The starting design is an 84-residue minibinder that rests its first and third helices against a mostly helical surface of 50S ribosomal protein L7/L12 from Eubacteriales. All structures and binding effects described here are predictions rather than measurements, and may be mistaken.

Target sequence: MEYTMFLIVTILGILLYVENQNLKKRIKNQEERINRLCQLTGNDNLSSKWVSSEVKKSLVDLKKDGKTVEAVKLLRDKTKMSLLEAKQYIDELD

Starting design: SNMIPMAEFAAMQAALGLAQAYDDLDEAVKENPGITPEQEEAGKEEIARPARILLKFVKDNLGNTKKGQKIIDLLEFLIEFLEN

This is the structural model for those sequences.
Amino acid sequence: MEYTMFLIVTILGILLYVENQNLKKRIKNQEERINRLCQLTGNDNLSSKWVSSEVKKSLVDLKKDGKTVEAVKLLRDKTKMSLLEAKQYIDELD
Amino acid sequence: SNMIPMAEFAAMQAALGLAQAYDDLDEAVKENPGITPEQEEAGKEEIARPARILLKFVKDNLGNTKKGQKIIDLLEFLIEFLEN
Repeated sequence: MEYTMFLIVTILGILLYVENQNLKKRIKNQEERINRLCQLTGNDNLSSKWVSSEVKKSLVDLKKDGKTVEAVKLLRDKTKMSLLEAKQYIDELD
Repeated sequence: SNMIPMAEFAAMQAALGLAQAYDDLDEAVKENPGITPEQEEAGKEEIARPARILLKFVKDNLGNTKKGQKIIDLLEFLIEFLEN
């Protein structure tokens, strides 16, 4: 009970810290809508989140070596993915 | 109990907020060449310290659930990412 209350207060403090970034999130949401349209229309290479076959091969190799942080860094260097988006892409990568 | 799912939801939202804080820091560093490496590292520590606290809480209290393990994985990745 007490630890749940401590966690809630801590979470509220953290969420308020990032609250002022909502406009940046709106811009990211529009980029994601554009990227989704690129995927649906077959124009994936115009997307800020497009990953070339060569980069994808490197990411697969890094993941297989257990170098997830390096893979996420490489992906974010080549794309405009958020940290969470890049982590999820690497987690799902075959 | 109802307390475990609420704690899981709250902990996941905090972890996601910390990942977003890093994205905001990274964007600020890229947009402002006057930010020093020392200022960038201080910003990373402002994210890593609460991430370590949250990680300990989740391991101690939520470590037996699948959602708790997902939160642990995200936080361990985030901390390692910030430190390397």

On binder helix 1, Leu16 and Tyr22 lie against target Leu84 and Leu83 respectively, while Asp23 and Asp26 form salt bridges with target Arg76. On helix 3, Phe77, Glu80 and Phe81 cover a patch around target Val69 and Val72, and Asp73 pairs with target Lys87. The backbone of the binder's terminal Asn84 hydrogen-bonds to target Lys73. Residues below belong to the binder unless marked as the target's.

Round 1 makes p.Phe57Trp in helix 2, where the phenylalanine has no consistent contact with the target. The variant is a far better predicted binder than the start and becomes the running best. The binder shifts, Trp57 lies against target Tyr3, and Phe81 gains contact with target Val69. The larger indole probably reaches an aromatic partner that the phenyl ring cannot, though the altered pose may also contribute.

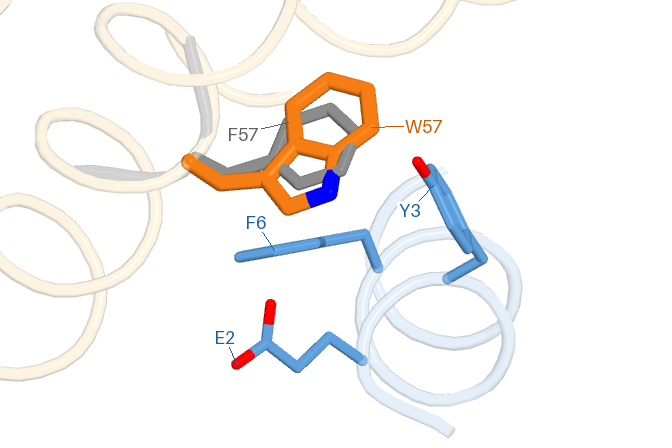
The site of p.Phe57Trp, with the old binder overlaid on the new pose, shows the old side chain in gray, the new one in orange and target Glu2, Tyr3 and Phe6 in blue. These views use one predicted model apiece and draw its polar contacts as dashes; only those that persist from model to model count as bonds in the text.

Round 2 tries p.Ala14Gln in helix 1, at an alanine that only grazes target Thr10. It outperforms the running best in silico and is carried forward. Gln14 finds no lasting partner, although a salt bridge appears elsewhere, between Glu27 and target Lys24. The glutamine's own contacts do not explain the gain.

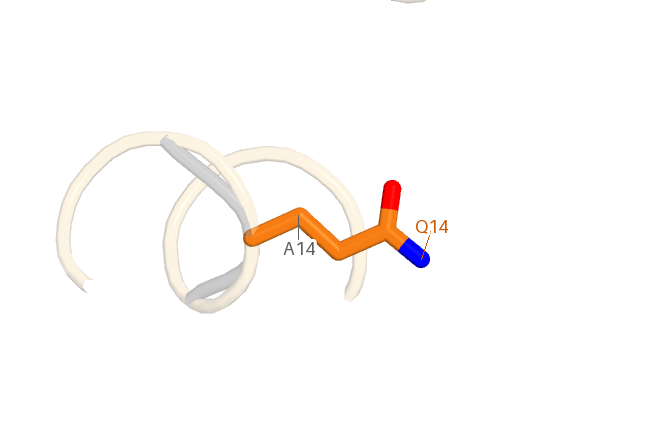
The old binder is overlaid on the new pose at p.Ala14Gln, with no target residue near enough to draw.

Round 3 combines p.Asp23Thr and p.Leu74Phe. Besides pairing with target Arg76, Asp23 touches target Ser82 and hydrogen-bonds to the backbone of target Leu83; Leu74, in helix 3, meets target Leu84. The variant is expected to be a much weaker binder and is dropped. Thr23 merely brushes target Ser82 and Leu83, Phe74 contacts target Leu84 and Lys87, and the Glu27 salt bridge disappears. Losing a carboxylate that serves two polar partners is a plausible cause, but the mutations are not tested separately.

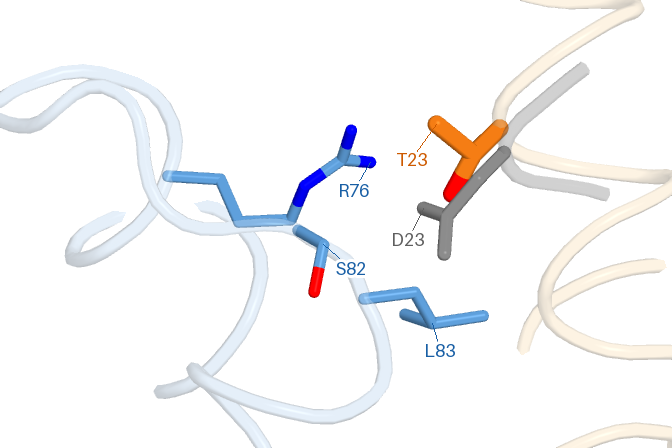
The mutation p.Asp23Thr is shown with target Arg76, Ser82 and Leu83.

Round 4 introduces p.Phe77Gln, replacing a ring nestled among target Thr68, Val69, Val72, Leu83 and Lys87. This is a far poorer predicted binder, so Phe77 stays. The variant cannot be placed reliably on the target. A flexible polar amide is probably a poor substitute for a broad hydrophobic ring on this largely nonpolar patch.

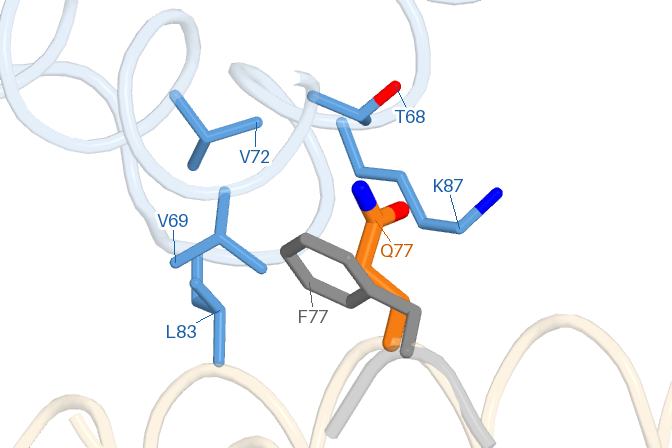
The p.Phe77Gln variant is overlaid on the earlier pose beside target Thr68, Val69, Val72, Leu83 and Lys87.

Round 5 makes p.Lys66Pro at a helix 3 position with no regular target partner. Predicted binding is about the same, and the mutation is not kept. Pro66 makes no lasting contact either. Proline often disrupts helices, but may be tolerated here because it lies toward the start of one.

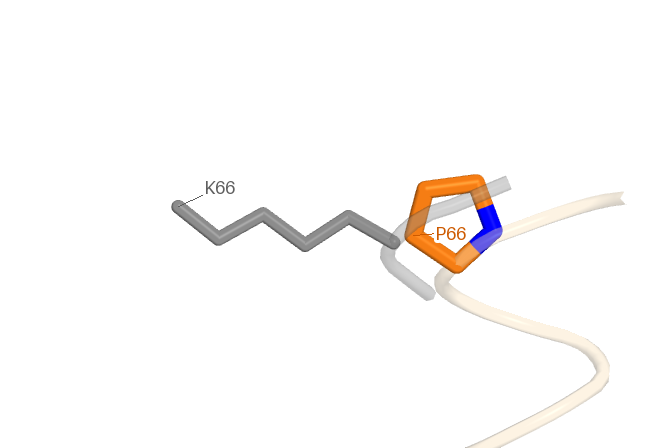
The site of p.Lys66Pro has no target residue close enough to show.

Round 6 pairs p.Asp23Leu with p.Asp73Phe. Asp23 engages target Arg76, Ser82 and Leu83, while Asp73 bridges to target Lys87 but also sits near the like charge of target Asp91. The pair underperforms heavily in silico and is set aside. No dependable pose emerges. Removing salt bridges from both helices probably outweighs any relief of repulsion, though each mutation's share is unknown.

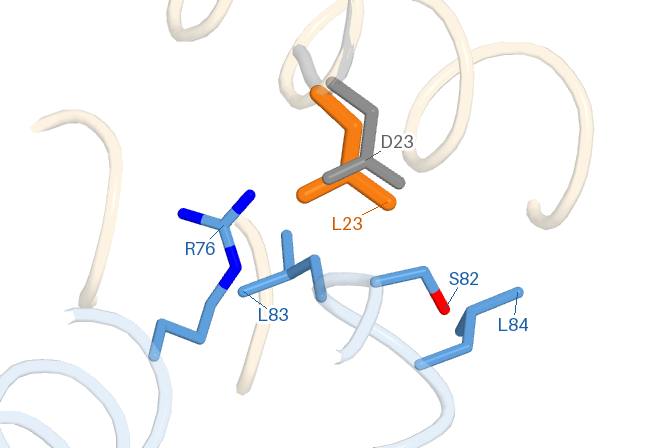
The variant carrying p.Asp23Leu is overlaid on the earlier pose with target Arg76, Ser82, Leu83 and Leu84.

Round 7 applies p.Asp23Met and p.Glu80Gln, changing the same aspartate and a glutamate that rests on target Val69. Expected to be a much weaker binder, this variant is also discarded. Its position on the target is uncertain. Methionine cannot reproduce the aspartate's charge pairing, which would fit the other losses involving Asp23, but Gln80 may contribute too.

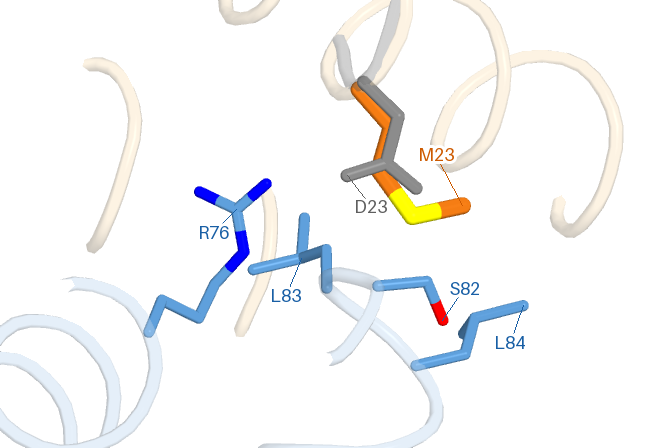
The variant carrying p.Asp23Met is overlaid on the earlier pose with target Arg76, Ser82, Leu83 and Leu84.

Round 8 tests p.Glu27Gln, at the helix 1 glutamate paired with target Lys24. It performs on a par with the running best in silico and is not adopted. Gln27 has no stable partner, the pose shifts, and Asp23 settles against target Leu83. The salt bridge seems to be worth little, which makes it a doubtful explanation for round 2.

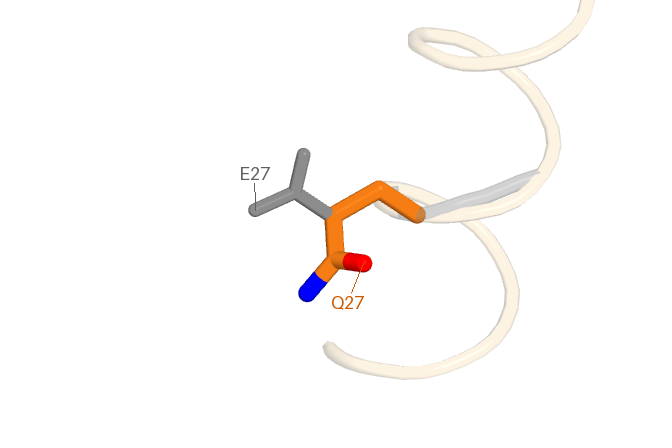
The old binder is overlaid on the new pose at p.Glu27Gln, with no target residue in drawing range.

Round 9 joins p.Leu16Met to p.Phe81Asp. Leu16 touches target Leu84, and Phe81 spans target Val69, Val72, Lys73 and Leu83. The result is a far poorer predicted binder, and neither mutation is kept. There is no trustworthy pose to inspect. A short, charged side chain would be costly to bury where the ring sits, so Asp81 is the likelier cause, although it is not isolated.

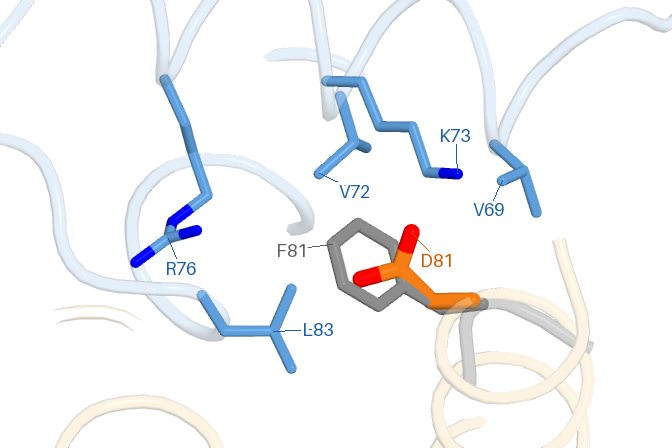
The variant carrying p.Phe81Asp is overlaid on the earlier pose with target Val69, Val72, Lys73, Arg76 and Leu83.

Round 10 makes p.Phe77Tyr, adding a hydroxyl to the ring that contacts target Thr68, Val69, Val72, Leu83 and Lys87. It underperforms by a wide margin in silico and is rejected. No bound arrangement is predicted with confidence. Aromatic character alone appears insufficient, perhaps because the site lacks the room or the hydrogen-bond partner that the hydroxyl needs.

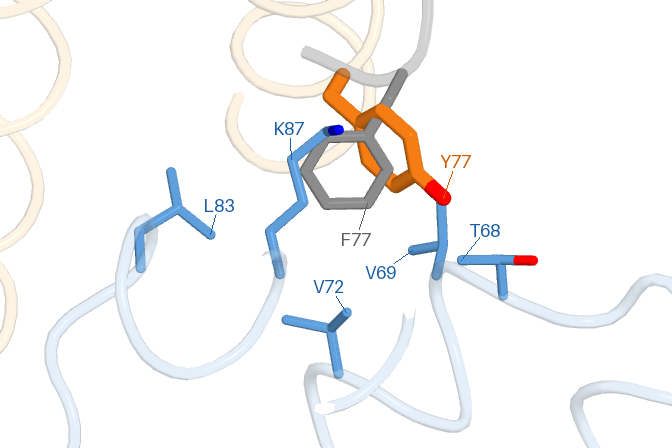
The mutation p.Phe77Tyr is shown among target Thr68, Val69, Val72, Leu83 and Lys87.

Round 11 tries p.Phe81Tyr on the ring covering target Val69, Val72, Lys73 and Leu83. The variant is a comparable predicted binder, and Phe81 remains. Tyr81 loses target Val69, keeps the other partners and hydrogen-bonds to target Arg76, while the Glu27 salt bridge lapses. This position seems to border polar surroundings that can accommodate a hydroxyl.

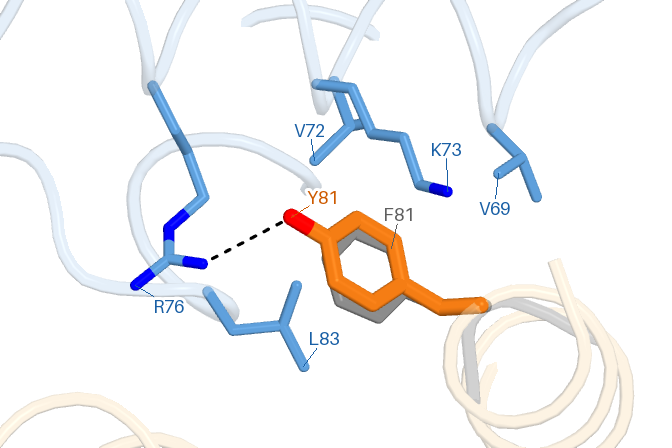
The mutation p.Phe81Tyr is shown with target Val69, Val72, Lys73, Arg76 and Leu83.

Round 12 combines p.Tyr22Leu and p.Phe77Trp. Both original rings touch target Leu83, and Phe77 also meets target Thr68, Val69, Val72 and Lys87. The combination is expected to be a far weaker binder and is not retained. In a shifted pose, Trp77 hydrogen-bonds to target Thr68 and keeps the other neighbours, whereas Leu22 only skims target Arg76 and Leu83. Asp23 gains packing against target Leu83, and Glu27 loses its salt bridge. Extra bulk at 77, reduced coverage at 22, or both could be responsible.

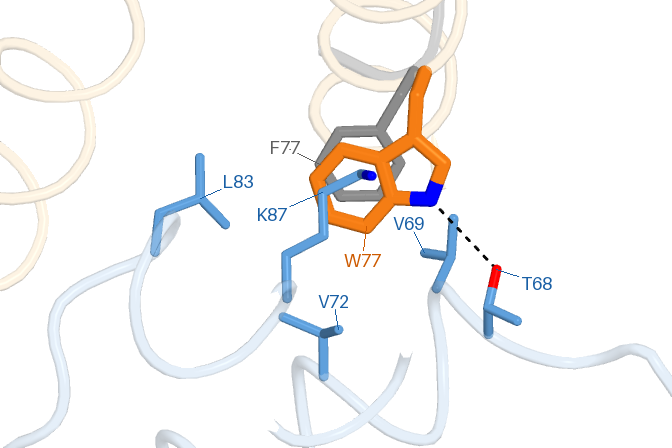
The old binder is overlaid on the new pose at p.Phe77Trp, with target Thr68, Val69, Val72, Leu83 and Lys87.

Round 13 introduces p.Glu31Gln at a helix 1 residue without a persistent target contact. Predicted binding is essentially unchanged, and the running best stands. Gln31 likewise has no partner, and the Glu27 salt bridge is again absent. The charge at 31 probably matters little to the interface.

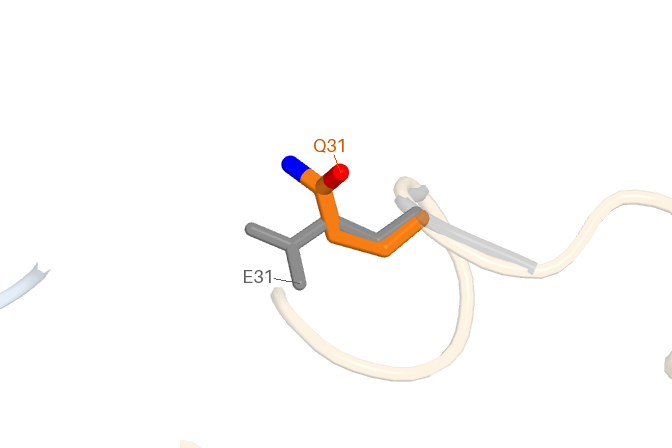
The old binder is overlaid on the new pose at p.Glu31Gln, with no target residue near enough to appear.

Round 14 makes p.Leu74Ile, where the leucine leans on target Leu84. It roughly matches the running best in silico and is not carried forward. Ile74 keeps that contact, although Leu16 parts from target Leu84, Phe77 from target Val69, and Glu27 from target Lys24. A hydrophobic side chain of the same size apparently serves about as well.

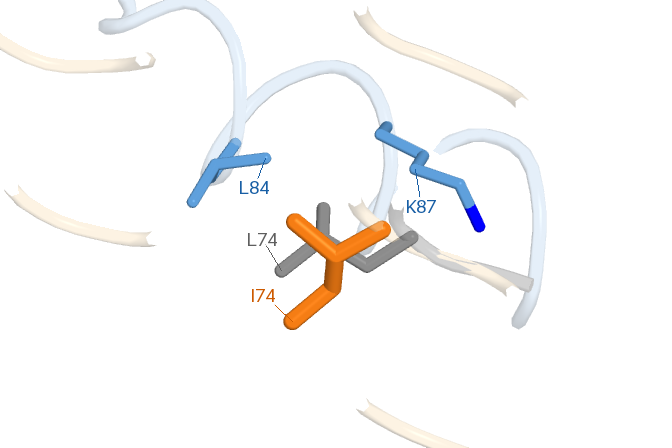
The mutation p.Leu74Ile is shown beside target Leu84 and Lys87.

Round 15 brings together p.Leu16Lys and p.Ala19Phe, at helix 1 residues that both touch target Leu84. The variant is a better predicted binder and becomes the running best. As the pose shifts, Lys16 retains target Leu84, Phe19 covers target Leu83 and Leu84, and Lys70 forms a salt bridge with target Asp91. The ring plausibly buries more of the leucine pair while the lysine's hydrocarbon stem stands in for leucine, but neither mutation can be credited alone.

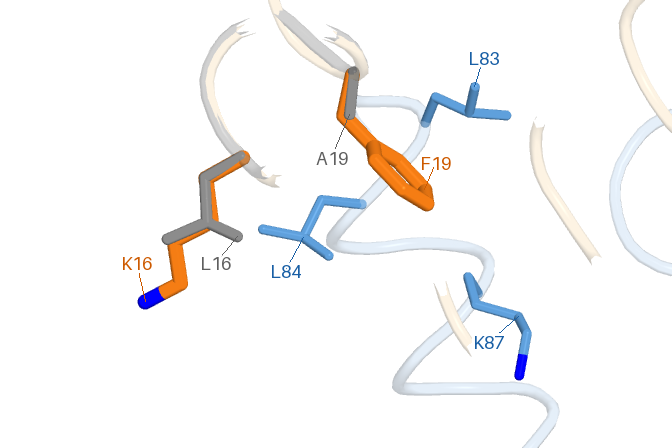
The old binder is overlaid on the new pose at p.Ala19Phe and p.Leu16Lys, with target Leu83, Leu84 and Lys87.

Round 16 tests p.Phe77His, with the phenylalanine still surrounded by target Thr68, Val69, Val72, Leu83 and Lys87. It underperforms the new running best in silico and is dropped. The binder moves, and His77 keeps all those neighbours except target Leu83. A smaller, more polar ring probably fills the hydrophobic site only partly.

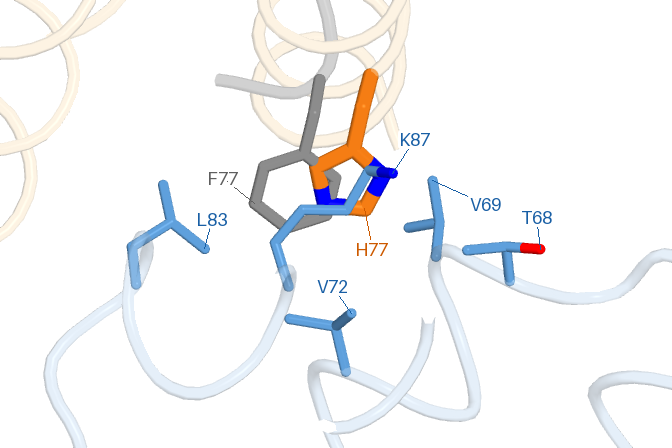
The mutation p.Phe77His is shown among target Thr68, Val69, Val72, Leu83 and Lys87.

Round 17 applies p.Phe81Tyr to the current running best, in which Phe81 contacts target Val69, Lys73 and Leu83. The variant is expected to bind about as well and is not adopted. Tyr81 keeps these partners and adds target Val72 in a shifted pose, again suggesting that either ring suits this position.

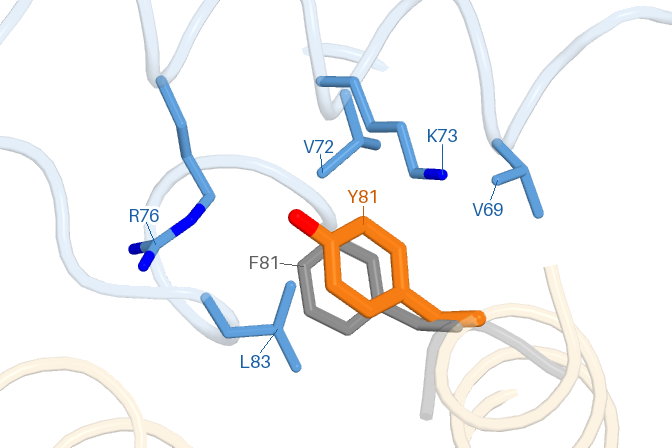
Target Val69, Val72, Lys73, Arg76 and Leu83 are drawn around p.Phe81Tyr.

The best design overall comes from round 15 and carries p.Ala14Gln, p.Leu16Lys, p.Ala19Phe and p.Phe57Trp. It is a far better predicted binder than the start, and its interface is modelled with confidence.

Final design: SNMIPMAEFAAMQQAKGLFQAYDDLDEAVKENPGITPEQEEAGKEEIARPARILLKWVKDNLGNTKKGQKIIDLLEFLIEFLEN

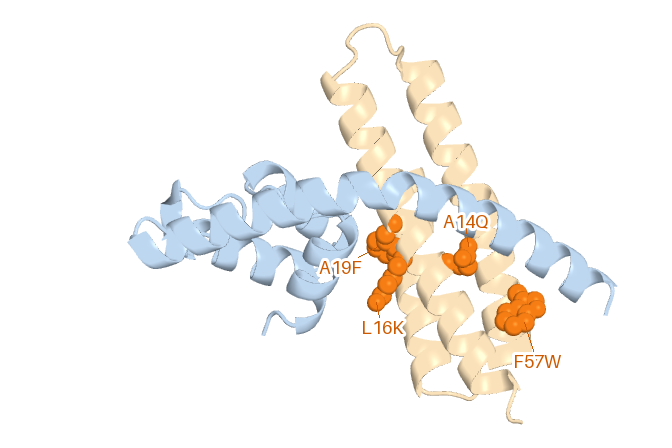
The whole final complex shows the target in pale blue and the binder in pale orange, with side chains that differ from the start as orange spheres.

Against this target, the predictions favor aromatic coverage of the hydrophobic surface formed by target Val69, Val72, Leu83 and Leu84. Binder position 77 is especially selective for phenylalanine: glutamine, tyrosine and histidine each lower predicted binding, as does tryptophan combined with Leu22. Position 81 accepts phenylalanine or tyrosine, and position 74 leucine or isoleucine. Phe19 with Lys16, alongside the retained Tyr22, is favored over the target's leucine pair. Tryptophan at 57, reaching target Tyr3, gives the largest predicted gain, and Gln14 helps for reasons that remain unclear.

Around that core, the favored design complements the target's charges, setting Asp23 and Asp26 against target Arg76, Asp73 against target Lys87, and Lys70 against target Asp91. The predictions argue against replacing Asp23 or putting an acid at 81, although that evidence comes only from paired mutations. They are largely indifferent to removing the charges at binder positions 27, 31 and 66.